# Fitting an antibody to a Clostridium DUF1659 protein

The surface this antibody covers consists of a helix carrying both hydrophobic and charged side chains, the loop leading into it, and parts of the neighbouring strands. It belongs to a DUF1659 domain-containing protein from Clostridium. The structures are computed rather than measured, and so is every effect on binding, which is judged from how a prediction model rates the interface.

Target sequence: MITKTVNEVNLNIIYNKGKDDKGKDIIKSQRFKNVNLNLGDDVLYEMGKSLSDLINYGIISIDKEENSVLSKDSE

Starting antibody Fv: VH: QVQLVQSGAEVKKPGASVKVSCKASGYTSYIAFSHWVRQAPGQGLEWMGYINILSGRTSYHQNFKDRVTMTRDTSISTAYMELSRLRSDDTAVYYCARLEIGLSNDNSPYIWGQGTTVTVSS VL: DIVMSQSPSSLSASVGDRVTITCKSSQSLLSSSNGKNALAWYQQKPGKSPKLLIYWASTRASGVPDRFSGSGSGTDFTLTISSLQPEDFATYYCQQGQLSLTFGQGTKLEIK

Here is the predicted structure of the unmutated complex.
Amino acid sequence: MITKTVNEVNLNIIYNKGKDDKGKDIIKSQRFKNVNLNLGDDVLYEMGKSLSDLINYGIISIDKEENSVLSKDSE
Amino acid sequence: QVQLVQSGAEVKKPGASVKVSCKASGYTSYIAFSHWVRQAPGQGLEWMGYINILSGRTSYHQNFKDRVTMTRDTSISTAYMELSRLRSDDTAVYYCARLEIGLSNDNSPYIWGQGTTVTVSS
Amino acid sequence: DIVMSQSPSSLSASVGDRVTITCKSSQSLLSSSNGKNALAWYQQKPGKSPKLLIYWASTRASGVPDRFSGSGSGTDFTLTISSLQPEDFATYYCQQGQLSLTFGQGTKLEIK
């Protein structure tokens, strides 16, 4: 039996820093690591909006990143 | 070892205002919410609202929206709740409860203050 | 607004008894984004701050004895104490949400 265990949640703010020499968007991110695993997505989004206000560029999205370990039970 | 320490008990007359403080000690961050909850004598818990410590934005329960103001001072890790035009039925214990988003939460999403007794009497 | 209703309002029990307390919400607490119920249970003793026992309906908070368990989903939730101890006589509250909070009216558990 394969088990997934969430080890880490990060809150990642994606923003557009402007355009490069060829007119392509420069996409960057600001990651806030090791968010409390016991928080609902409404809490995370509300704080993500507040963190977005600190970024002086156009905000694209507020992403929740989950990192998980996969393990197999012995049979 | 994060603790919330609230200001001392207050006795007020009807029509006055009260401002209760909630200071966070130990390792804390400003990436947090501070909730306020009150409990009248012999009664249950009543949510009043929260302040987003990072932004200063607030959300108040409709029952308190016209009389409550929540503020914070991040330089001293302190949240405040002010209730105006006090009535005798505002007599209660007022609690702050802090929800930290970041790394320091080991047991529970909430850390509670010890409570502040506010007595409103004529 | 979400209304939280607890049953019973009070009960008397003896040390060693199994007790159950129910909590009903006026709306489903099941989050479509994570499949979990934002429902917590608290214990409060006179003169003390509330103490978290259970969150996400069934997850025990750290340091809470395993005689405390939570169950339920959607609108109906139960707190069970499997073998009552002397220190368990208190008032118990259910609570929904993590941003806009609503508490049940409480259940006072008294020694018989």

Numbering runs sequentially along each chain, not by an antibody convention. Each round modifies the baseline, meaning the best design so far.

## Round 1

Heavy-chain I31 rests on target M47, and light-chain S33 hydrogen-bonds to target D41. What does heavy-chain I31W + light-chain S33N do?

Predicted affinity decreases, so the baseline stays. The tryptophan reaches target F32 and L51 as well as M47, and the asparagine keeps the hydrogen bond, but heavy-chain L54 loses target S50. The bulky ring may unsettle its neighbours, though the contacts offer no clear explanation.

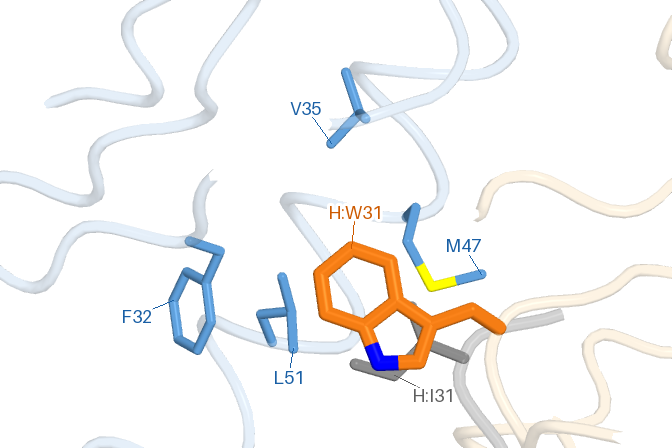
Heavy-chain I31W, with the old side chain gray, the new one orange, and target F32, V35, M47 and L51 blue. Dashes in these pictures mark polar contacts in a single prediction; the text counts only contacts that most of the models share.

## Round 2

Heavy-chain F33 lies against target V43, E46 and M47, while light-chain W56 touches target N38 and G40 and bonds to the N38 backbone. How does heavy-chain F33Y + light-chain W56Y compare?

Predicted binding is about the same, and neither replacement is kept. Heavy-chain Y33 retains its packing and adds hydrogen bonds to the helix, while light-chain Y56 holds target N38 but loses G40. Both sites seem to tolerate another aromatic ring, unless a gain and a loss cancel.

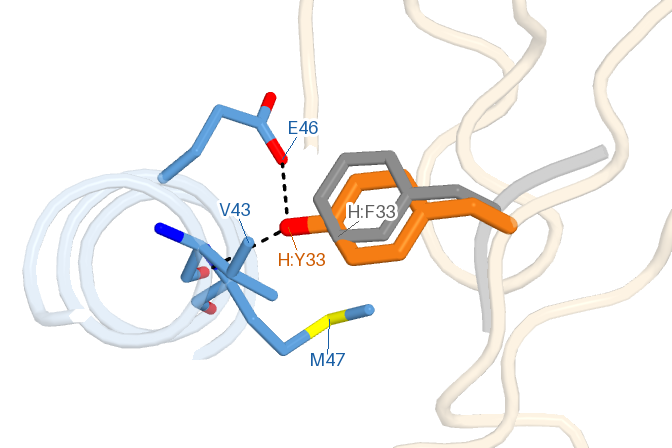
Heavy-chain F33Y beside target V43, E46 and M47.

## Round 3

Heavy-chain E100 grazes target N36 and L39. Its neighbour I101 contacts target V35, L39 and M47 and pairs backbones with N36. What follows from heavy-chain E100N + I101L?

The pair comes out behind in the prediction and is dropped. The backbone pairing survives, but the leucine misses target V35, and heavy-chain F33, N52 and L54 all lose target M47. Looser packing around that methionine probably outweighs contacts gained elsewhere.

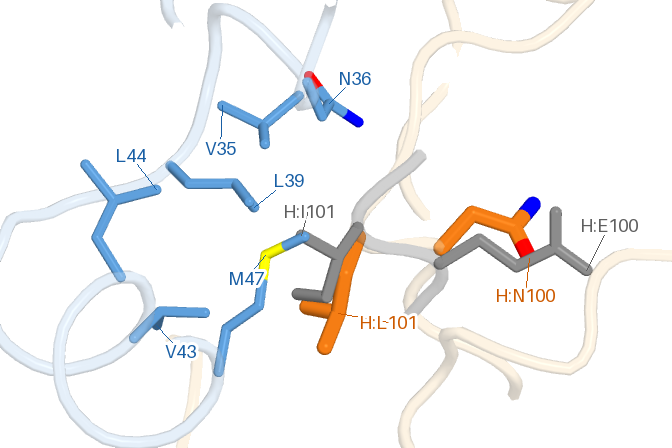
Heavy-chain E100N + I101L near target V35, N36, L39 and M47.

## Round 4

Heavy-chain F33 covers target V43, E46 and M47, and heavy-chain L54 covers target M47, S50 and L51. How does heavy-chain F33Y + L54K fare?

Predicted binding is weaker, and the baseline stands. No reliable pose emerges from which to read contacts. Since F33Y appears tolerated in round 2, suspicion falls on the lysine, which would bring a charge to a largely hydrophobic patch.

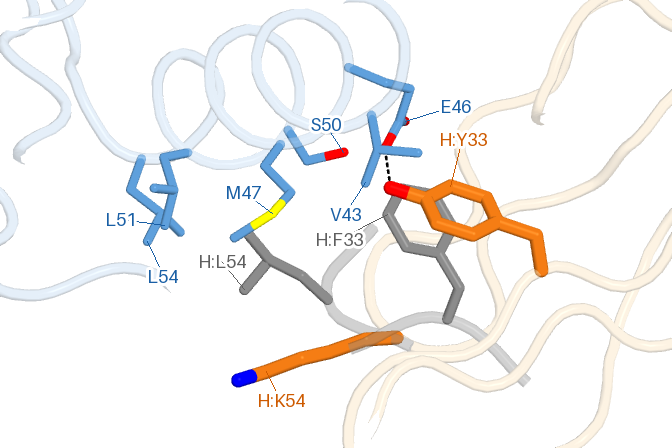
Heavy-chain F33Y + L54K with target V43, E46, M47, S50 and L51.

## Round 5

Heavy-chain A32 only brushes target M47, and light-chain S33 bonds to target D41. What happens with heavy-chain A32Y + light-chain S33L?

This is expected to reduce affinity greatly and is discarded. The complex cannot be placed with confidence. Leucine's side chain cannot make the serine's hydrogen bond, and tyrosine may crowd the alanine's site, so either could be responsible.

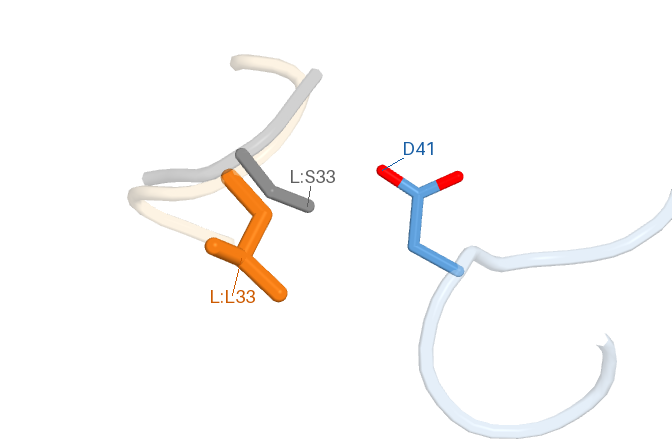
Light-chain S33L beside target D41.

## Round 6

Heavy-chain I101 sits on target V35, L39 and M47. Light-chain Q98 touches target L39 and V43 and bonds to the backbone of N38 and G40. Where does heavy-chain I101L + light-chain Q98E land?

It comes out level in the prediction and is not adopted. The leucine trades target L39 for L11, while the glutamate keeps the bond to target G40 but not N38. These shifts may offset each other. The result also hints that E100N is the costlier replacement in round 3.

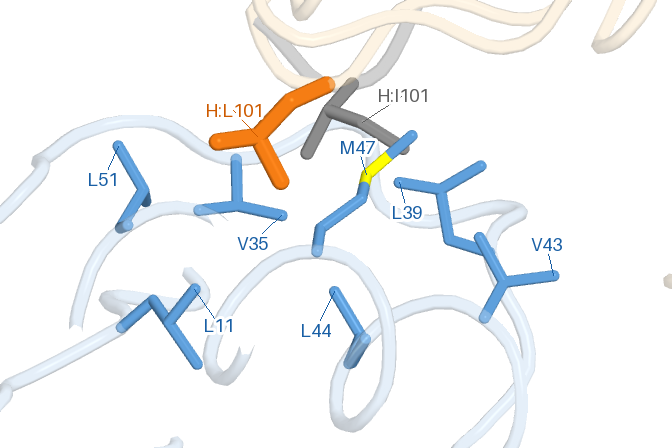
Heavy-chain I101L among target L11, V35, L39 and M47.

## Round 7

Heavy-chain S55 skims target S50, and heavy-chain L99 nestles against target L39 and V43. What is the effect of heavy-chain S55F + L99G?

Predicted affinity decreases sharply, leaving the baseline in place. There is no dependable pose to inspect. Glycine removes a hydrophobic side chain and makes the loop more flexible, a plausible cause, but the added phenylalanine might also obstruct the fit.

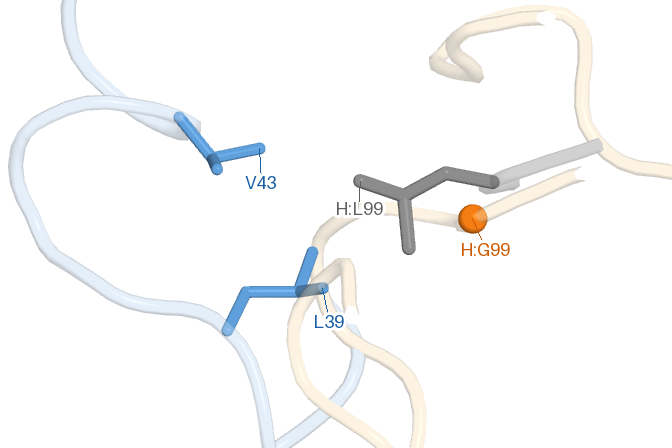
Heavy-chain L99G with target L39 and V43, the variant laid onto the earlier design's pose.

## Round 8

Heavy-chain N52 touches target M47 and bonds to S50, while heavy-chain R57 lightly meets target E46, S50 and D53. What about heavy-chain N52S + R57Y?

The variant comes out far behind in the prediction and is set aside. Its placement is too uncertain to give contacts. Serine may be too short to reach the helix, and tyrosine removes a positive charge near acidic target residues.

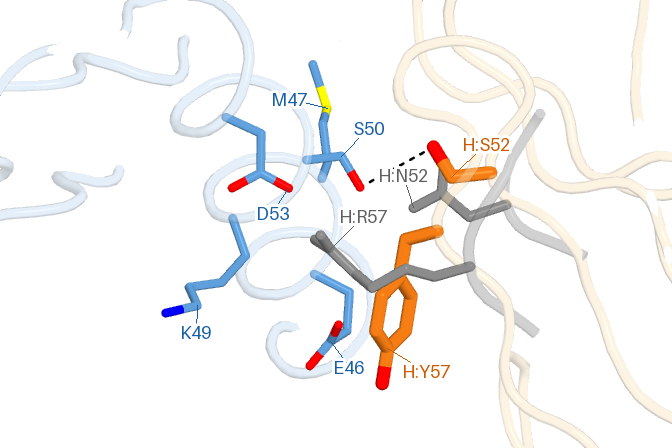
Heavy-chain N52S + R57Y with target E46, M47, K49, S50 and D53.

## Round 9

Heavy-chain A32 makes marginal contact with target M47, as heavy-chain E100 does with target N36 and L39. How does heavy-chain A32W + E100Q turn out?

It is expected to reduce affinity and is not kept. The tryptophan spreads over target F32, M47, S50 and L51, and the glutamine's backbone bonds to target N36. However, heavy-chain I31, N52 and L54 lose target M47, suggesting that the ring displaces existing packing. Removing the glutamate's charge may also matter.

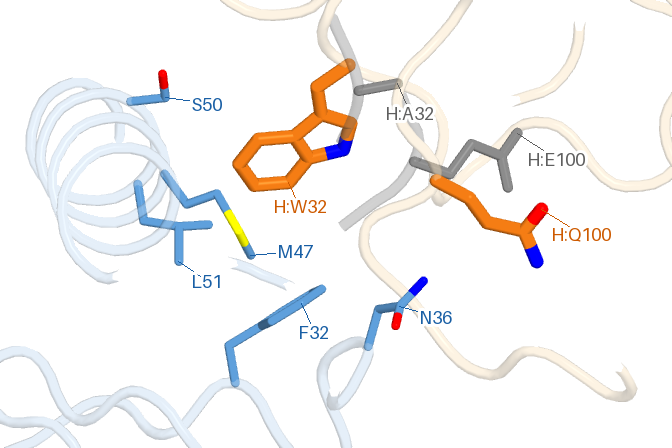
Heavy-chain A32W + E100Q near target F32, N36, M47, S50 and L51.

## Round 10

Heavy-chain I101 contacts target V35, L39 and M47, whereas heavy-chain G102 scarcely reaches target N34 and N36. What comes of heavy-chain I101V + G102F?

Predicted affinity increases, and this becomes the baseline. The valine gives up target V35 but keeps L39, M47 and the backbone pairing with N36. The phenylalanine covers target F32, K33, N34, V35 and L51. Burying this partly hydrophobic surface is a likely benefit, although the two replacements are not tested separately.

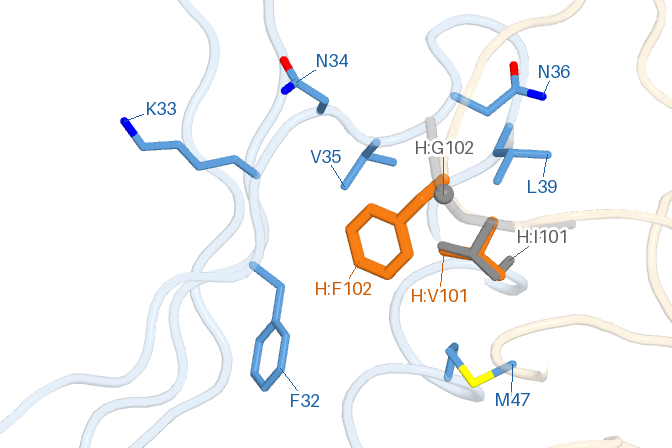
Heavy-chain I101V + G102F with target F32 through N36, L39 and M47.

## Round 11

Heavy-chain N52 meets target M47 and bonds to S50, and light-chain Q98 bonds to the target backbone at N38 and G40. How does heavy-chain N52L + light-chain Q98E compare?

Predicted binding is weaker, so both are dropped. The leucine lies on target E46, M47 and S50, but heavy-chain L54 slips off target M47, S50 and L51 onto target L54. The glutamate loses the bond to target N38 and approaches target D42. Shifted packing and repulsion between negative charges could both contribute.

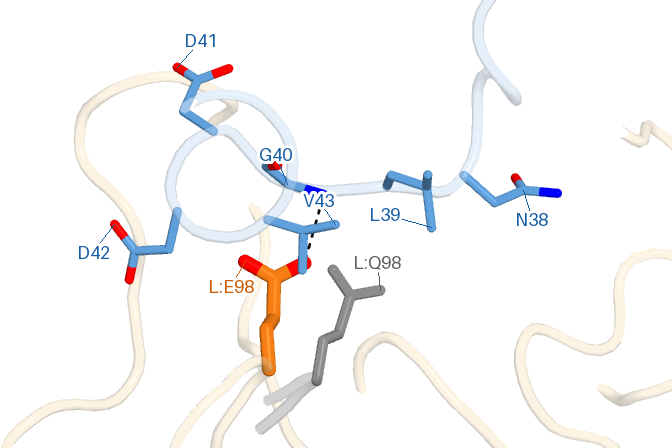
Light-chain Q98E beside target N38 through V43.

## Round 12

Heavy-chain V101 touches target L39 and M47, and light-chain Q98 still bonds to target N38 and G40. What does heavy-chain V101I + light-chain Q98E do?

Predicted affinity is essentially unchanged, and the baseline stays. Isoleucine makes the same contacts as valine, while the glutamate again sits near target D42. That charge thus seems tolerable, which points toward N52L in round 11. The apparent equivalence of valine and isoleucine likewise suggests, without isolating it, that G102F drives round 10.

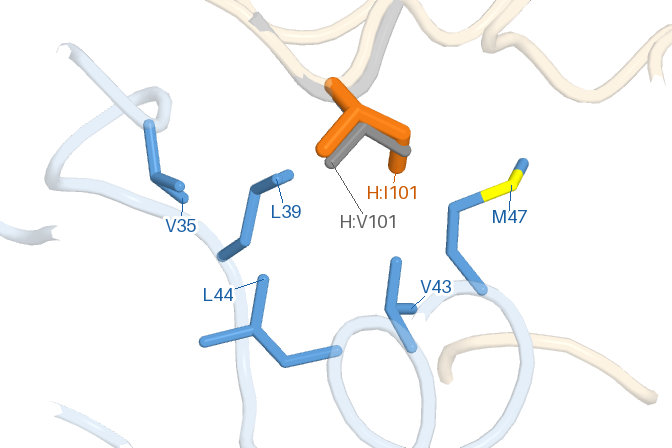
Heavy-chain V101I among target V35, L39, V43, L44 and M47.

## Round 13

Heavy-chain F33 lies over target V43, E46 and M47, and heavy-chain L99 over target L39 and V43. What follows from heavy-chain F33R + L99V?

Predicted binding is much weaker, and the pair is discarded. No trustworthy pose results. Although arginine could in principle pair with target E46, losing the ring while shortening the leucine probably strips hydrophobic cover from target V43.

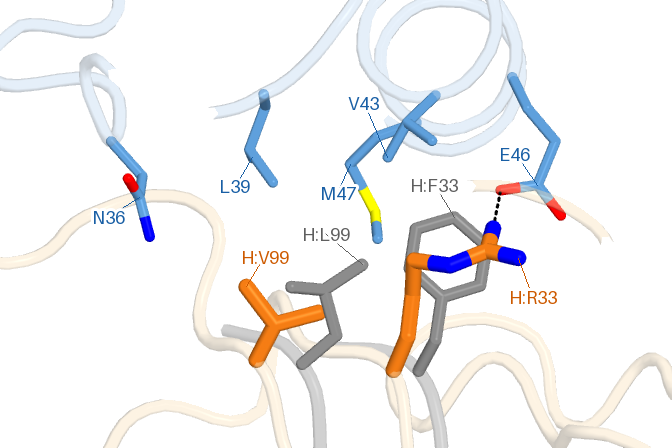
Heavy-chain F33R + L99V with target L39, V43, E46 and M47.

## Round 14

Heavy-chain N52 contacts target M47 and bonds to S50, while heavy-chain L103 only grazes target N34 and N36. How does heavy-chain N52I + L103G fare?

It comes out ahead in the prediction and becomes the baseline. The isoleucine fits against target E46, M47 and S50, and heavy-chain S55 now supplies a hydrogen bond to S50. The glycine pairs backbones with target N34, perhaps helped by its flexibility. Together these gains appear to outweigh heavy-chain L54 leaving target M47 and heavy-chain R57 losing a salt bridge to target E46.

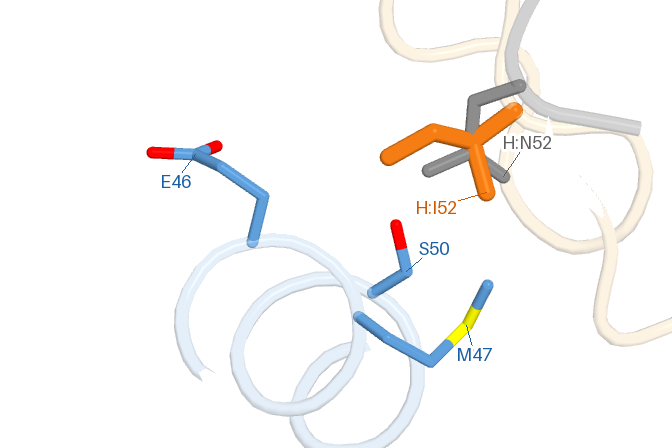
Heavy-chain N52I beside target E46, M47 and S50.

## Round 15

Heavy-chain S34 has no consistent target contact, and heavy-chain E100 just brushes target N36 and L39. What happens with heavy-chain S34L + E100D?

Predicted binding holds about steady, and neither is adopted. Both positions remain as peripheral as before, though heavy-chain L99 loses target V43. Aspartate preserves the negative charge removed in rounds 3 and 9, which may be why it is tolerated.

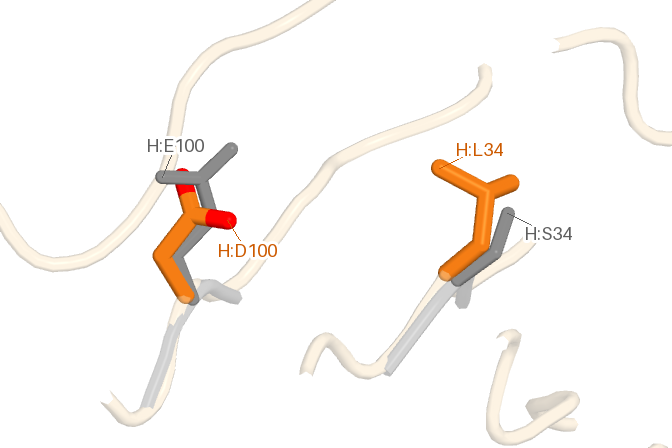
Heavy-chain S34L + E100D, with no target residue near enough to draw.

## Round 16

Heavy-chain N105 touches target L37 and bonds to its backbone, while heavy-chain D106 makes no lasting contact. Where does heavy-chain N105S + D106G land?

It comes out behind in the prediction, so the baseline remains. Both new residues merely skim the target. Heavy-chain N107 picks up target G40 and V43, but heavy-chain F102 loses target F32 and K33, and heavy-chain L99 loses target V43. The loop seems to settle less favorably without its hold on target L37.

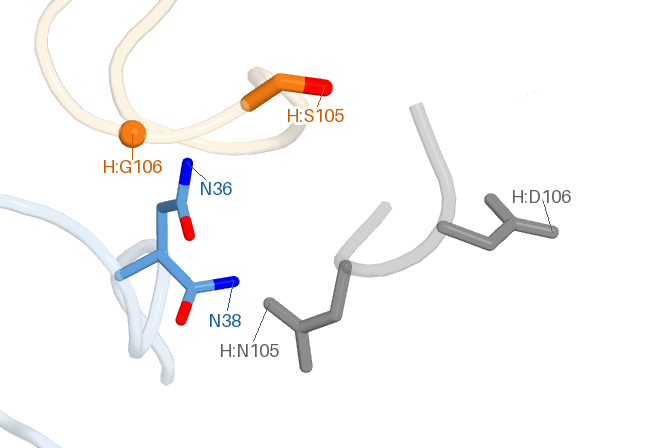
Heavy-chain N105S + D106G with target N36 and N38, the old binder laid onto the new pose.

## Round 17

Heavy-chain Y50 is in faint contact with target E46, and heavy-chain N107 with target N36 and N38. What is the effect of heavy-chain Y50K + N107S?

Predicted affinity decreases steeply, and the pair is dropped. The lysine finds no stable target partner, the serine grazes target N38, and packing by heavy-chain S55 and R57 on the helix is lost. These contacts hardly explain so large an effect; the old residues may help shape the antibody's own loops.

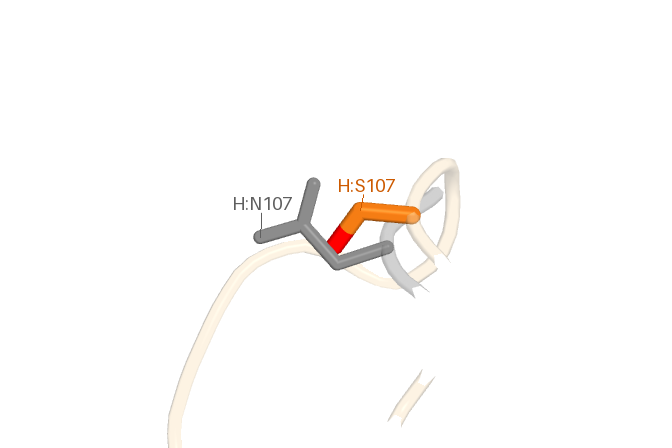
Heavy-chain N107S, with no target residue close enough to show.

## Round 18

Heavy-chain I52 rests on target E46, M47 and S50, and light-chain L99 on target D42, V43 and E46. What comes of heavy-chain I52Q + light-chain L99Y?

This is expected to reduce affinity substantially and is not kept. The glutamine bonds to target S50 but loses the isoleucine's packing, and heavy-chain L54, S55 and R57 also shed helix contacts. The tyrosine keeps the leucine's partners, making the glutamine the likelier cause, though the larger ring may contribute.

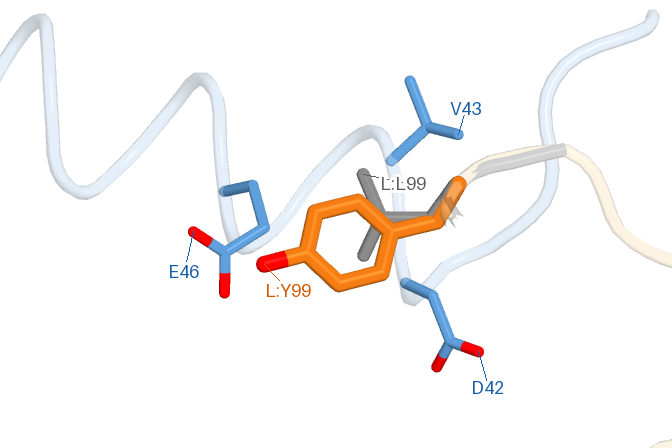
Light-chain L99Y beside target D42, V43 and E46.

## The resulting design

The best design is that of round 14, carrying heavy-chain N52I + I101V + G102F + L103G. Its predicted binding is much stronger than the starting antibody's, and its interface is modelled with moderate confidence.

Final sequence: VH: QVQLVQSGAEVKKPGASVKVSCKASGYTSYIAFSHWVRQAPGQGLEWMGYIIILSGRTSYHQNFKDRVTMTRDTSISTAYMELSRLRSDDTAVYYCARLEVFGSNDNSPYIWGQGTTVTVSS VL: DIVMSQSPSSLSASVGDRVTITCKSSQSLLSSSNGKNALAWYQQKPGKSPKLLIYWASTRASGVPDRFSGSGSGTDFTLTISSLQPEDFATYYCQQGQLSLTFGQGTKLEIK

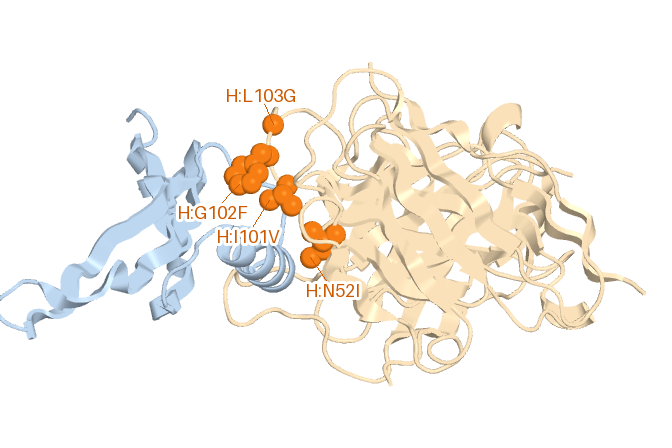
The whole complex, with the target pale blue, the binder pale orange, and side chains that differ from the start as orange spheres.

## What this target wants

Along the helix and at target L39, the predictions favor hydrophobic cover: an aromatic ring at heavy-chain 33, leucines at heavy-chain 54 and 99, and a branched aliphatic side chain at heavy-chain 101. Isoleucine is favored at heavy-chain 52, where shape seems to matter, since the pair containing leucine falls behind.

Along the target loop, they favor phenylalanine at heavy-chain 102, backbone pairing from heavy-chain V101 and G103, and heavy-chain N105 bonding to target L37. Light-chain S33, Y55, W56 and Q98 supply hydrogen bonds around target N38 to D41, while light-chain L99 covers the start of the helix.

The predictions disfavor pairs that put bulky rings at heavy-chain 31 or 32, add positive charge at heavy-chain 33, 50 or 54, shrink heavy-chain L99, or neutralize heavy-chain E100. Because replacements always come in pairs, each single-position preference is an inference. Overall, they favor extending contact along the target loop while keeping target L39, V43 and M47 covered.